Mutating a minibinder against a YlxR domain-containing protein

The target is a YlxR domain-containing protein from Eubacteriales.

Target sequence: MRSCIGCGAKKPKKELIRIVREPDGSIHPDASGRSNGRGAYLCRDIACLQRCRKTNGLNRAFREQVTSSVYAALEKEFTELNDGPCESD

Starting binder: QRYMRLYKDYPMTAAARKDKKGNNYIEVVLQKDDKEFYAEVYFKNGKITVEMDDGGPDYSAKNYPKELKKAEKIIKKVVEKHKDELLKLLQ

Backbone model:
Amino acid sequence: MRSCIGCGAKKPKKELIRIVREPDGSIHPDASGRSNGRGAYLCRDIACLQRCRKTNGLNRAFREQVTSSVYAALEKEFTELNDGPCESD
Amino acid sequence: QRYMRLYKDYPMTAAARKDKKGNNYIEVVLQKDDKEFYAEVYFKNGKITVEMDDGGPDYSAKNYPKELKKAEKIIKKVVEKHKDELLKLLQ
């Protein structure tokens, strides 16, 4: 069980998207969970990412200033996840 | 490139970072038993200080007190073993 950094809901890891900060400083979604680095977890709902952005959630989780371009890239990836091939809810 | 892998029984990385006050430290990430443990390692006056990060439910003493203590011991051992290499990351 992990907490969503946007809404605080506790969910199984499978129901959350892991955002990783790798040791080289790159920040991206981690679909496999294999990337070694700081992890933060979000519901698949873009509203949770937007709340996280508003509250500087990734900035606190990764102990750095996360640029607007990084948040924008994550928002694009969340949109693509929601618009991807049909999956059951 | 200011990081290295400290592979042992579990995936572990170390990266040179700066805190808010500009102090250098090594960020250690240990992944063990489907849990993630983070530490900030400071080198001062020849001493190594390991501060375990409480950045989430899996990492707090409240949720996983025994696992956190085990992770701290692992991190302290590995950091001491690689002290010279880690210091080179900080330059």

All structures and effects on binding described here are a model's predictions, presumably reasonable but not measured.

1. The first mutant changes two binder loop residues, Arg2 to Asn and Tyr59 to Phe. Predicted affinity is essentially unchanged, so the starting design remains the incumbent, the best so far. Neither original residue holds the target steadily, and Phe59 only grazes target Ser3. Binder Glu27 loses its salt bridge to target Arg21, which suggests that this pairing is dispensable.

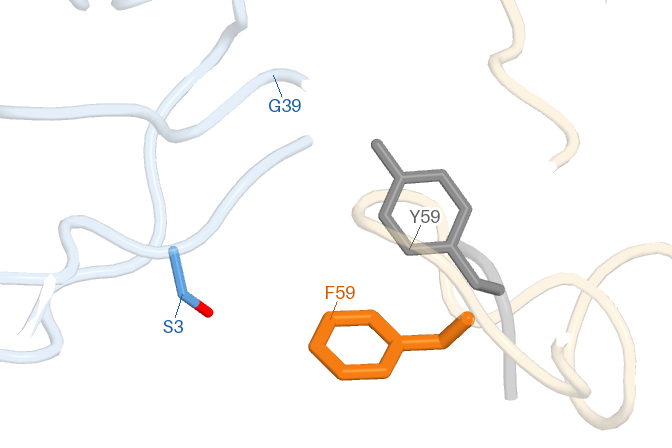
Tyr59 to Phe near target Ser3 and Gly39, with the old side chain gray, the new one orange and the target's residues blue. These views use one predicted model apiece and draw its polar contacts as dashes; a bond that most other predictions lack is treated as absent in the text.

2. With Glu36 to Asp in strand 4 and Asp53 to Arg in a loop, predicted affinity decreases. Glu36 forms salt bridges with target Arg2 and Arg18 and hydrogen-bonds to target Tyr41. Asp keeps the charge but, one carbon shorter, makes none of these contacts. Arg53 replaces salt bridges to target Arg38 and Arg63 with a positive charge beside Arg63. Either change could be costly.

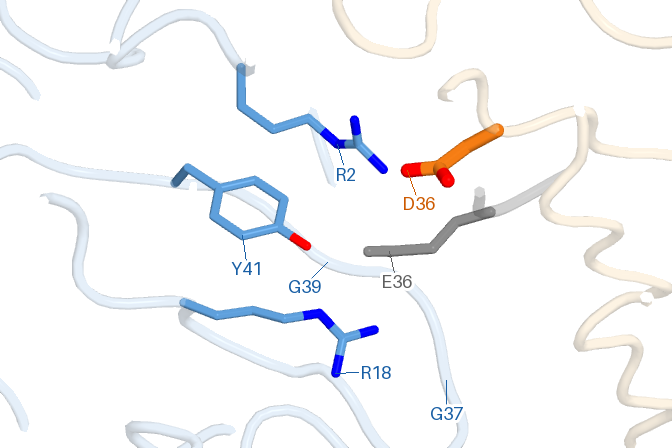
Glu36 to Asp, with target Arg2, Arg18 and Tyr41.

3. Tyr3 to Phe in strand 1 and Met12 to Phe in strand 2 leave predicted affinity about level, and the incumbent stays. Tyr3 rests against target Pro23 and Asp24, while Phe3 keeps only Pro23. Phe12 merely brushes target Asn36. The tyrosine hydroxyl seems to matter little.

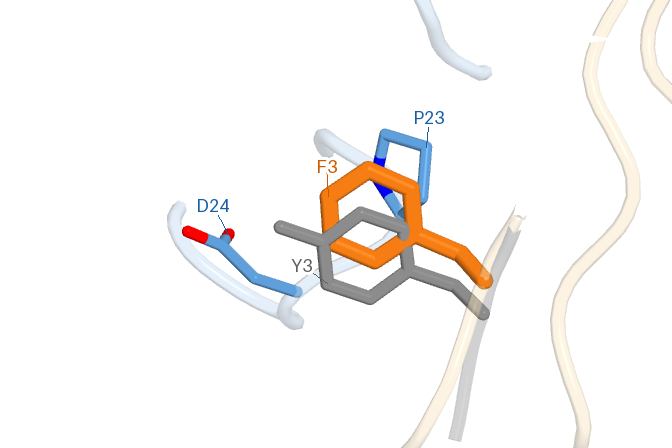
Tyr3 to Phe beside target Pro23 and Asp24.

4. For Tyr3 to Arg with Arg17 to Ile in strand 2, predicted affinity falls sharply. Although close to the positive target Arg21 and Arg38, binder Arg17 hydrogen-bonds to the backbone of target Phe62 and Arg63 and pairs with target Glu64. Ile can make none of these polar contacts. Arg3 finds a salt bridge to target Glu22, but the binder shifts and its Glu36 separates from target Arg2.

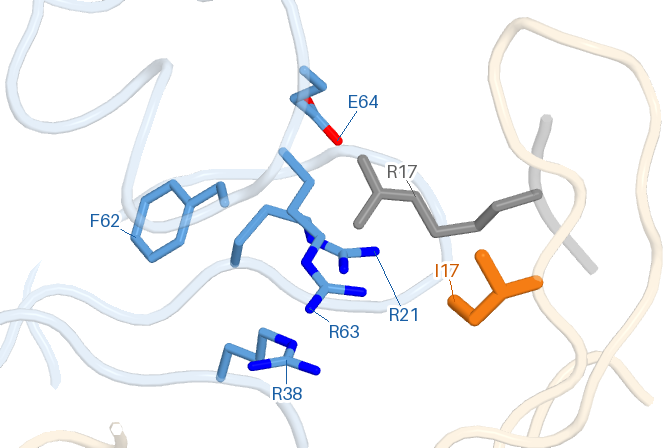
Arg17 to Ile, with target Arg21, Arg38, Phe62, Arg63 and Glu64.

5. This mutant combines Glu36 to Ala with three loop mutations, Asp53 to Met, Pro57 to Gln and Tyr59 to Met. Predicted affinity is lower. Ala36 and Met53 cannot form the salt bridges that the acids made with the target's arginines. Met53 still lies against target Arg63 and Gln57 reaches target Tyr41, but such packing apparently cannot replace charge pairing. Met59 makes no lasting contact.

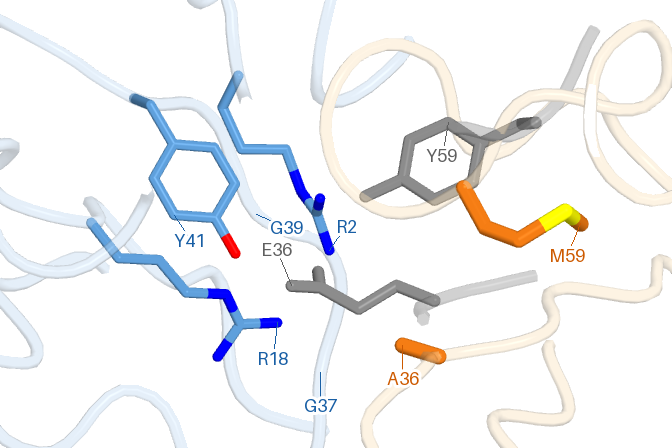
Glu36 to Ala and Tyr59 to Met, with target Arg2, Arg18 and Tyr41.

6. Tyr3 to Phe, Thr13 to Ser in strand 2, and Val29 to Ile and Gln31 to Asp in strand 3 are together computed to be unfavorable. Ser13 loses the hold Thr had on target Pro23 and Asn36. Ile29 touches target Arg38 as well as Gly37, and Asp31 pairs with target Arg2. The binder moves, however, and its Glu36 loses that same arginine, so the new salt bridge may be only an exchange.

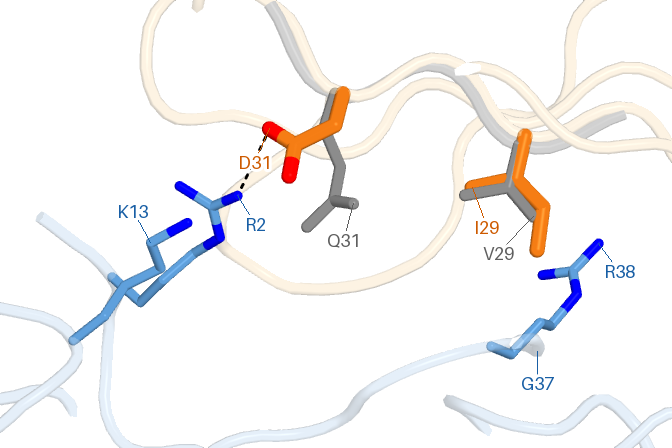
Gln31 to Asp and Val29 to Ile near target Arg2, Lys13, Gly37 and Arg38, with the old binder laid onto the new pose.

7. Next come Pro11 to Tyr in strand 2, Val29 to Ala, and Lys35 to Trp and Glu40 to Trp in strand 4. Predicted affinity decreases. Trp40 leans on target Arg63 but gives up the salt bridges Glu made to Arg38 and Arg63. The smaller Ala29 pulls back from target Gly37, the rings at 11 and 35 hardly reach the target, and the binder shifts.

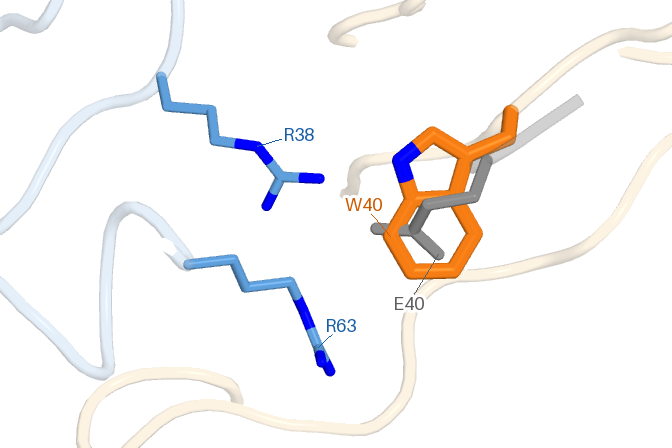
Glu40 to Trp beside target Arg38 and Arg63.

8. With Gln31 to Leu, Lys35 to Leu, Glu36 to Ile and the loop mutation Asp58 to Tyr, predicted affinity is far lower. The model cannot place this mutant reliably, so its contacts are unknown. In the incumbent, Glu36 and Asp58 both pair with target Arg2, and removing both charges is a plausible cause.

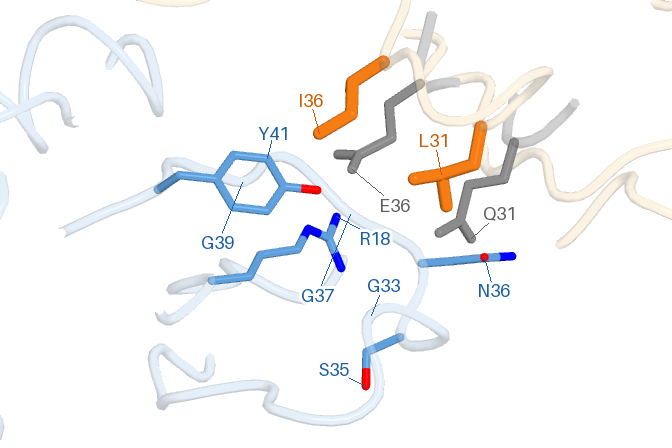
Glu36 to Ile and Gln31 to Leu, with target Arg18, Asn36, Gly37 and Tyr41.

9. This mutant carries Tyr3 to Arg, Met12 to Phe, Arg17 to Ser and Asp53 to Glu. Predicted affinity falls steeply. Glu53 preserves the salt bridges to target Arg38 and Arg63, but Ser17 loses touch with the target, Arg3 leaves target Pro23 and the binder shifts. As in mutant 4, positions 3 and 17 change together, so their effects cannot be separated.

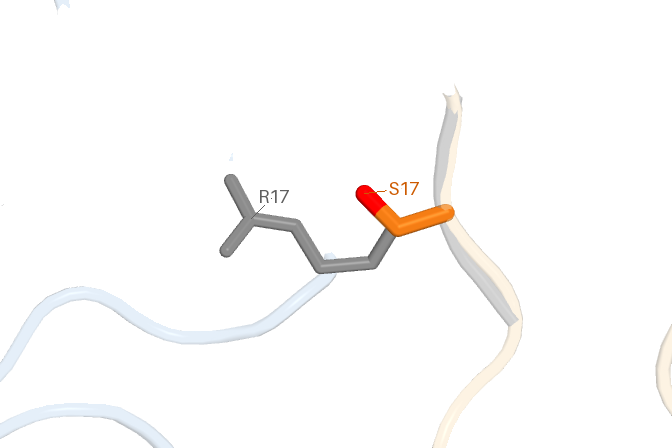
Arg17 to Ser, with the old binder laid onto the new pose and no target residue near enough to draw.

10. Glu27 to Leu in strand 3, Val29 to Ala, Tyr38 to Phe in strand 4 and Asp58 to Glu are computed to be strongly unfavorable. No dependable complex emerges. In the incumbent, Glu27 pairs with target Arg21 and Arg38, while binder Tyr38 lies against target Arg38 and hydrogen-bonds to the backbone of target Gly39. Losing the charge and the hydroxyl may undo this patch.

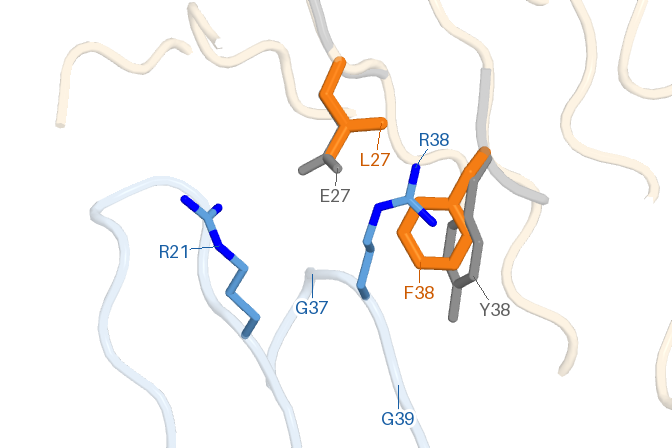
Tyr38 to Phe and Glu27 to Leu near target Arg21, Arg38 and Gly39, with the mutant laid onto the earlier pose.

11. With Ala14 to Gly in strand 2 and Glu27 to Asp, predicted affinity rises, and this mutant becomes the incumbent. The shorter Asp27 gives up target Arg21 but keeps its salt bridge and packing with Arg38, while binder Glu40 now also lies against target Arg63. Position 14 has no stable contact either way. The acids may fit the arginines better, though the contacts do not clearly explain the gain.

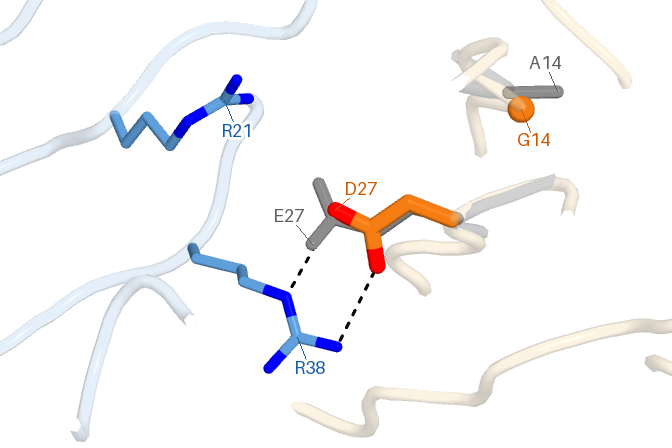
Glu27 to Asp and Ala14 to Gly, with target Arg21 and Arg38.

12. For Glu40 to Trp and Asp58 to Trp, predicted affinity is lower than the new incumbent's. Trp40 lies against target Arg38 and Arg63, and Trp58 against target Arg2, but the salt bridges at position 40 are gone. Binder Arg17 also trades the backbone of target Phe62 for that of Glu22 and Pro23. As in mutant 7, a ring seems a poor substitute for Glu40.

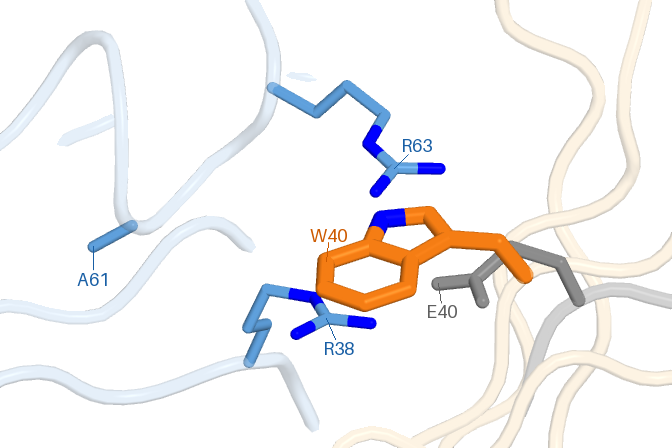
Glu40 to Trp, with target Arg38, Ala61 and Arg63.

13. With Val29 to Tyr and Asp53 to Gln, predicted affinity falls. Tyr29 adds a hydrogen bond to target Arg18 and contact with Asn36. Gln53 still reaches target Arg38 and Arg63, but through neutral hydrogen bonds, and binder Glu40 loses its salt bridge to Arg38. Weaker charge pairing may outweigh what the tyrosine adds.

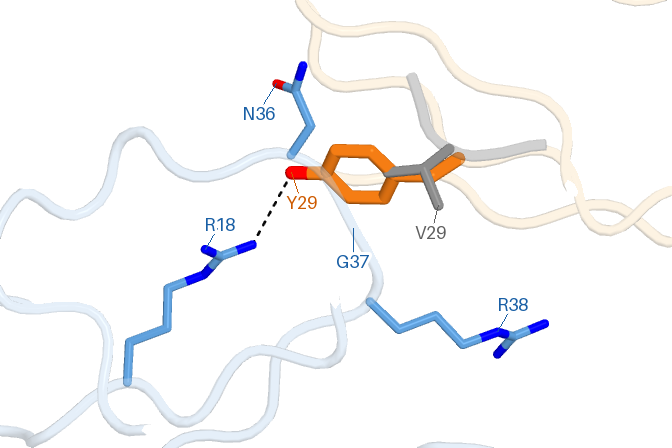
Val29 to Tyr, with target Arg18, Asn36, Gly37 and Arg38.

14. This mutant has Pro11 to Gly, Val29 to Ser, the loop mutation Gly56 to Met, and Tyr59 to Phe. Predicted affinity increases, making it the incumbent. Ser29 stays against target Gly37 and adds a hydrogen bond to its backbone, which Val cannot do. Met56 reaches target Ala61, Phe59 settles on target Arg2, and binder Asp34 gains a salt bridge to that arginine. Gly11 has less contact with target Asn36 than Pro did. No mutation can be credited alone, and Phe59 came with no gain in mutant 1.

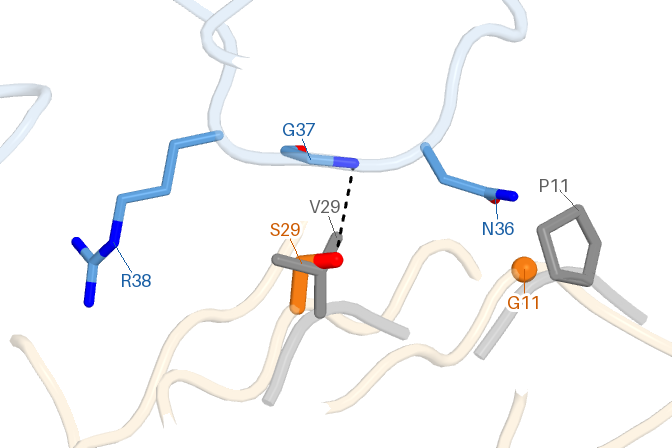
Val29 to Ser and Pro11 to Gly, with target Asn36, Gly37 and Arg38.

15. Arg17 to Trp, Asp27 to Glu, the loop mutation Asp34 to Val, and Glu40 to Asp are computed to be highly unfavorable. Trp17 lies against target Arg21 and Gly25 but loses the polar links to Phe62, Arg63 and Glu64. Val34 keeps a backbone hydrogen bond to target Arg2 but forfeits the salt bridges to Arg2 and Lys13. The shorter Asp40 misses target Arg38. Glu27 pairs with target Arg21, Arg38 and Arg63, apparently without making up for these losses.

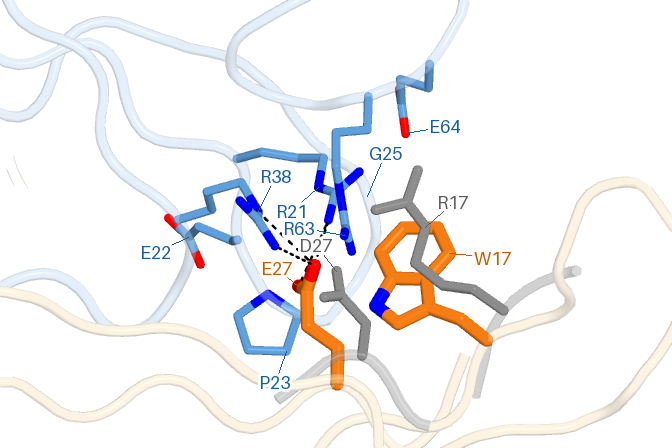
Arg17 to Trp and Asp27 to Glu, with target Arg21, Gly25, Arg38, Arg63 and Glu64.

16. With Tyr3 to Ile, Glu36 to Asp, Ala39 to Asp in strand 4 and Phe59 to Trp, predicted affinity decreases greatly. The binder's placement is too uncertain to read contacts. Asp36 fell short of target Arg2, Arg18 and Tyr41 in mutant 2 and may do so again, though the other mutations could contribute.

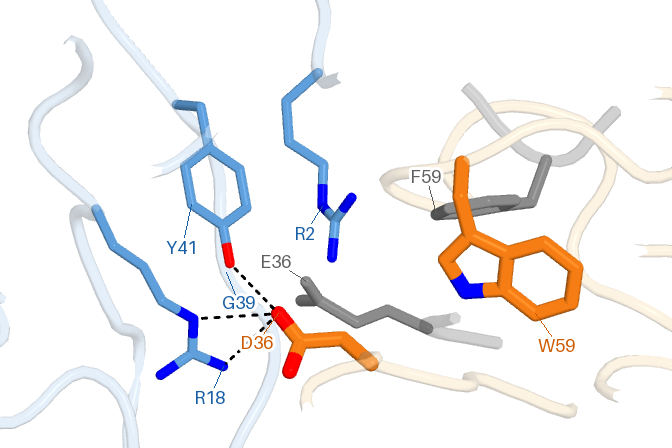
Glu36 to Asp and Phe59 to Trp, with target Arg2, Arg18, Gly39 and Tyr41.

17. For Ala15 to Gly in strand 2 and Glu36 to Met, predicted affinity is much lower. Again the model settles on no reliable complex. Met has roughly the reach of Glu but no charge to offer target Arg2 and Arg18. Gly15 removes the methyl group that touched target Pro23 and, next to Gly14, may loosen the strand.

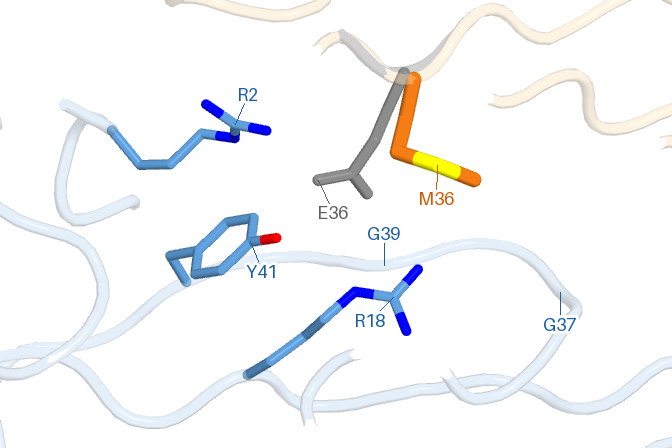
Glu36 to Met near target Arg2, Arg18 and Tyr41, with the mutant laid onto the earlier pose.

18. With Tyr3 to Phe, Ser29 to Ile, Gln31 to Asp and Asp53 to Gly, predicted affinity falls a long way. There is no trustworthy structure to inspect. Phe3 was tolerated in mutant 3, so likelier causes include losing the Ser29 hydrogen bond to target Gly37 and the Asp53 salt bridges to target Arg38 and Arg63.

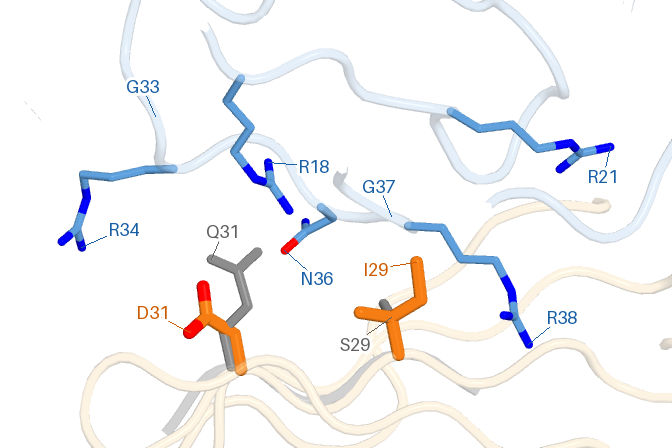
Gln31 to Asp and Ser29 to Ile near target Arg18, Asn36, Gly37 and Arg38, with the mutant laid onto the earlier pose.

The best design overall is mutant 14, which carries Ala14 to Gly and Glu27 to Asp from mutant 11, plus Pro11 to Gly, Val29 to Ser, Gly56 to Met and Tyr59 to Phe. Its predicted affinity is far higher than the starting design's, and its interface is modelled with confidence.

Final binder: QRYMRLYKDYGMTGAARKDKKGNNYIDVSLQKDDKEFYAEVYFKNGKITVEMDDGMPDFSAKNYPKELKKAEKIIKKVVEKHKDELLKLLQ

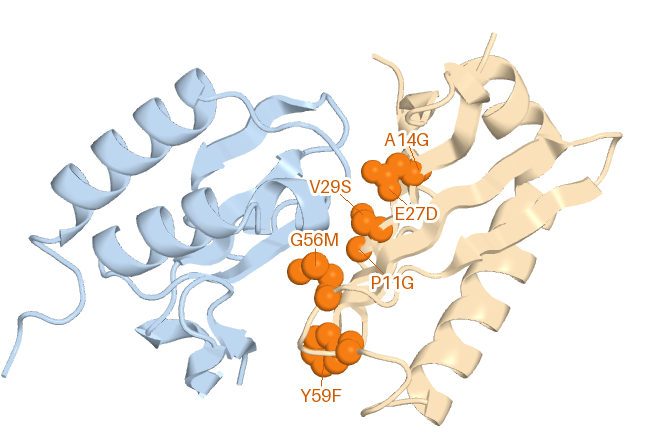
The whole final complex, with the target pale blue, the binder pale orange and the side chains that differ from the start as orange spheres.

The predictions favor acids of the right length facing this arginine-rich target. Binder Glu36 reaches target Arg2, Arg18 and Tyr41, and binder Asp34 pairs with Arg2 and Lys13. Binder Asp27, Glu40 and Asp53 surround target Arg38, with the latter two also holding Arg63. The main positive partner is binder Arg17, which grips target Glu64 and the backbone before it.

They also favor binder Ser29 and Tyr38 for hydrogen bonds to the backbone of target Gly37 and Gly39. Around these, binder Tyr3 (or Phe), Thr13 and Ala15 cover target Pro23, and the loop from Met56 to Phe59 contacts target Ala61, Ser3 and Arg2.

The changes to avoid are replacing Arg17, shortening Glu36 or Glu40, and trading the interface acids for neutral or positive side chains. These lessons are inferences, since every mutant changed more than one position.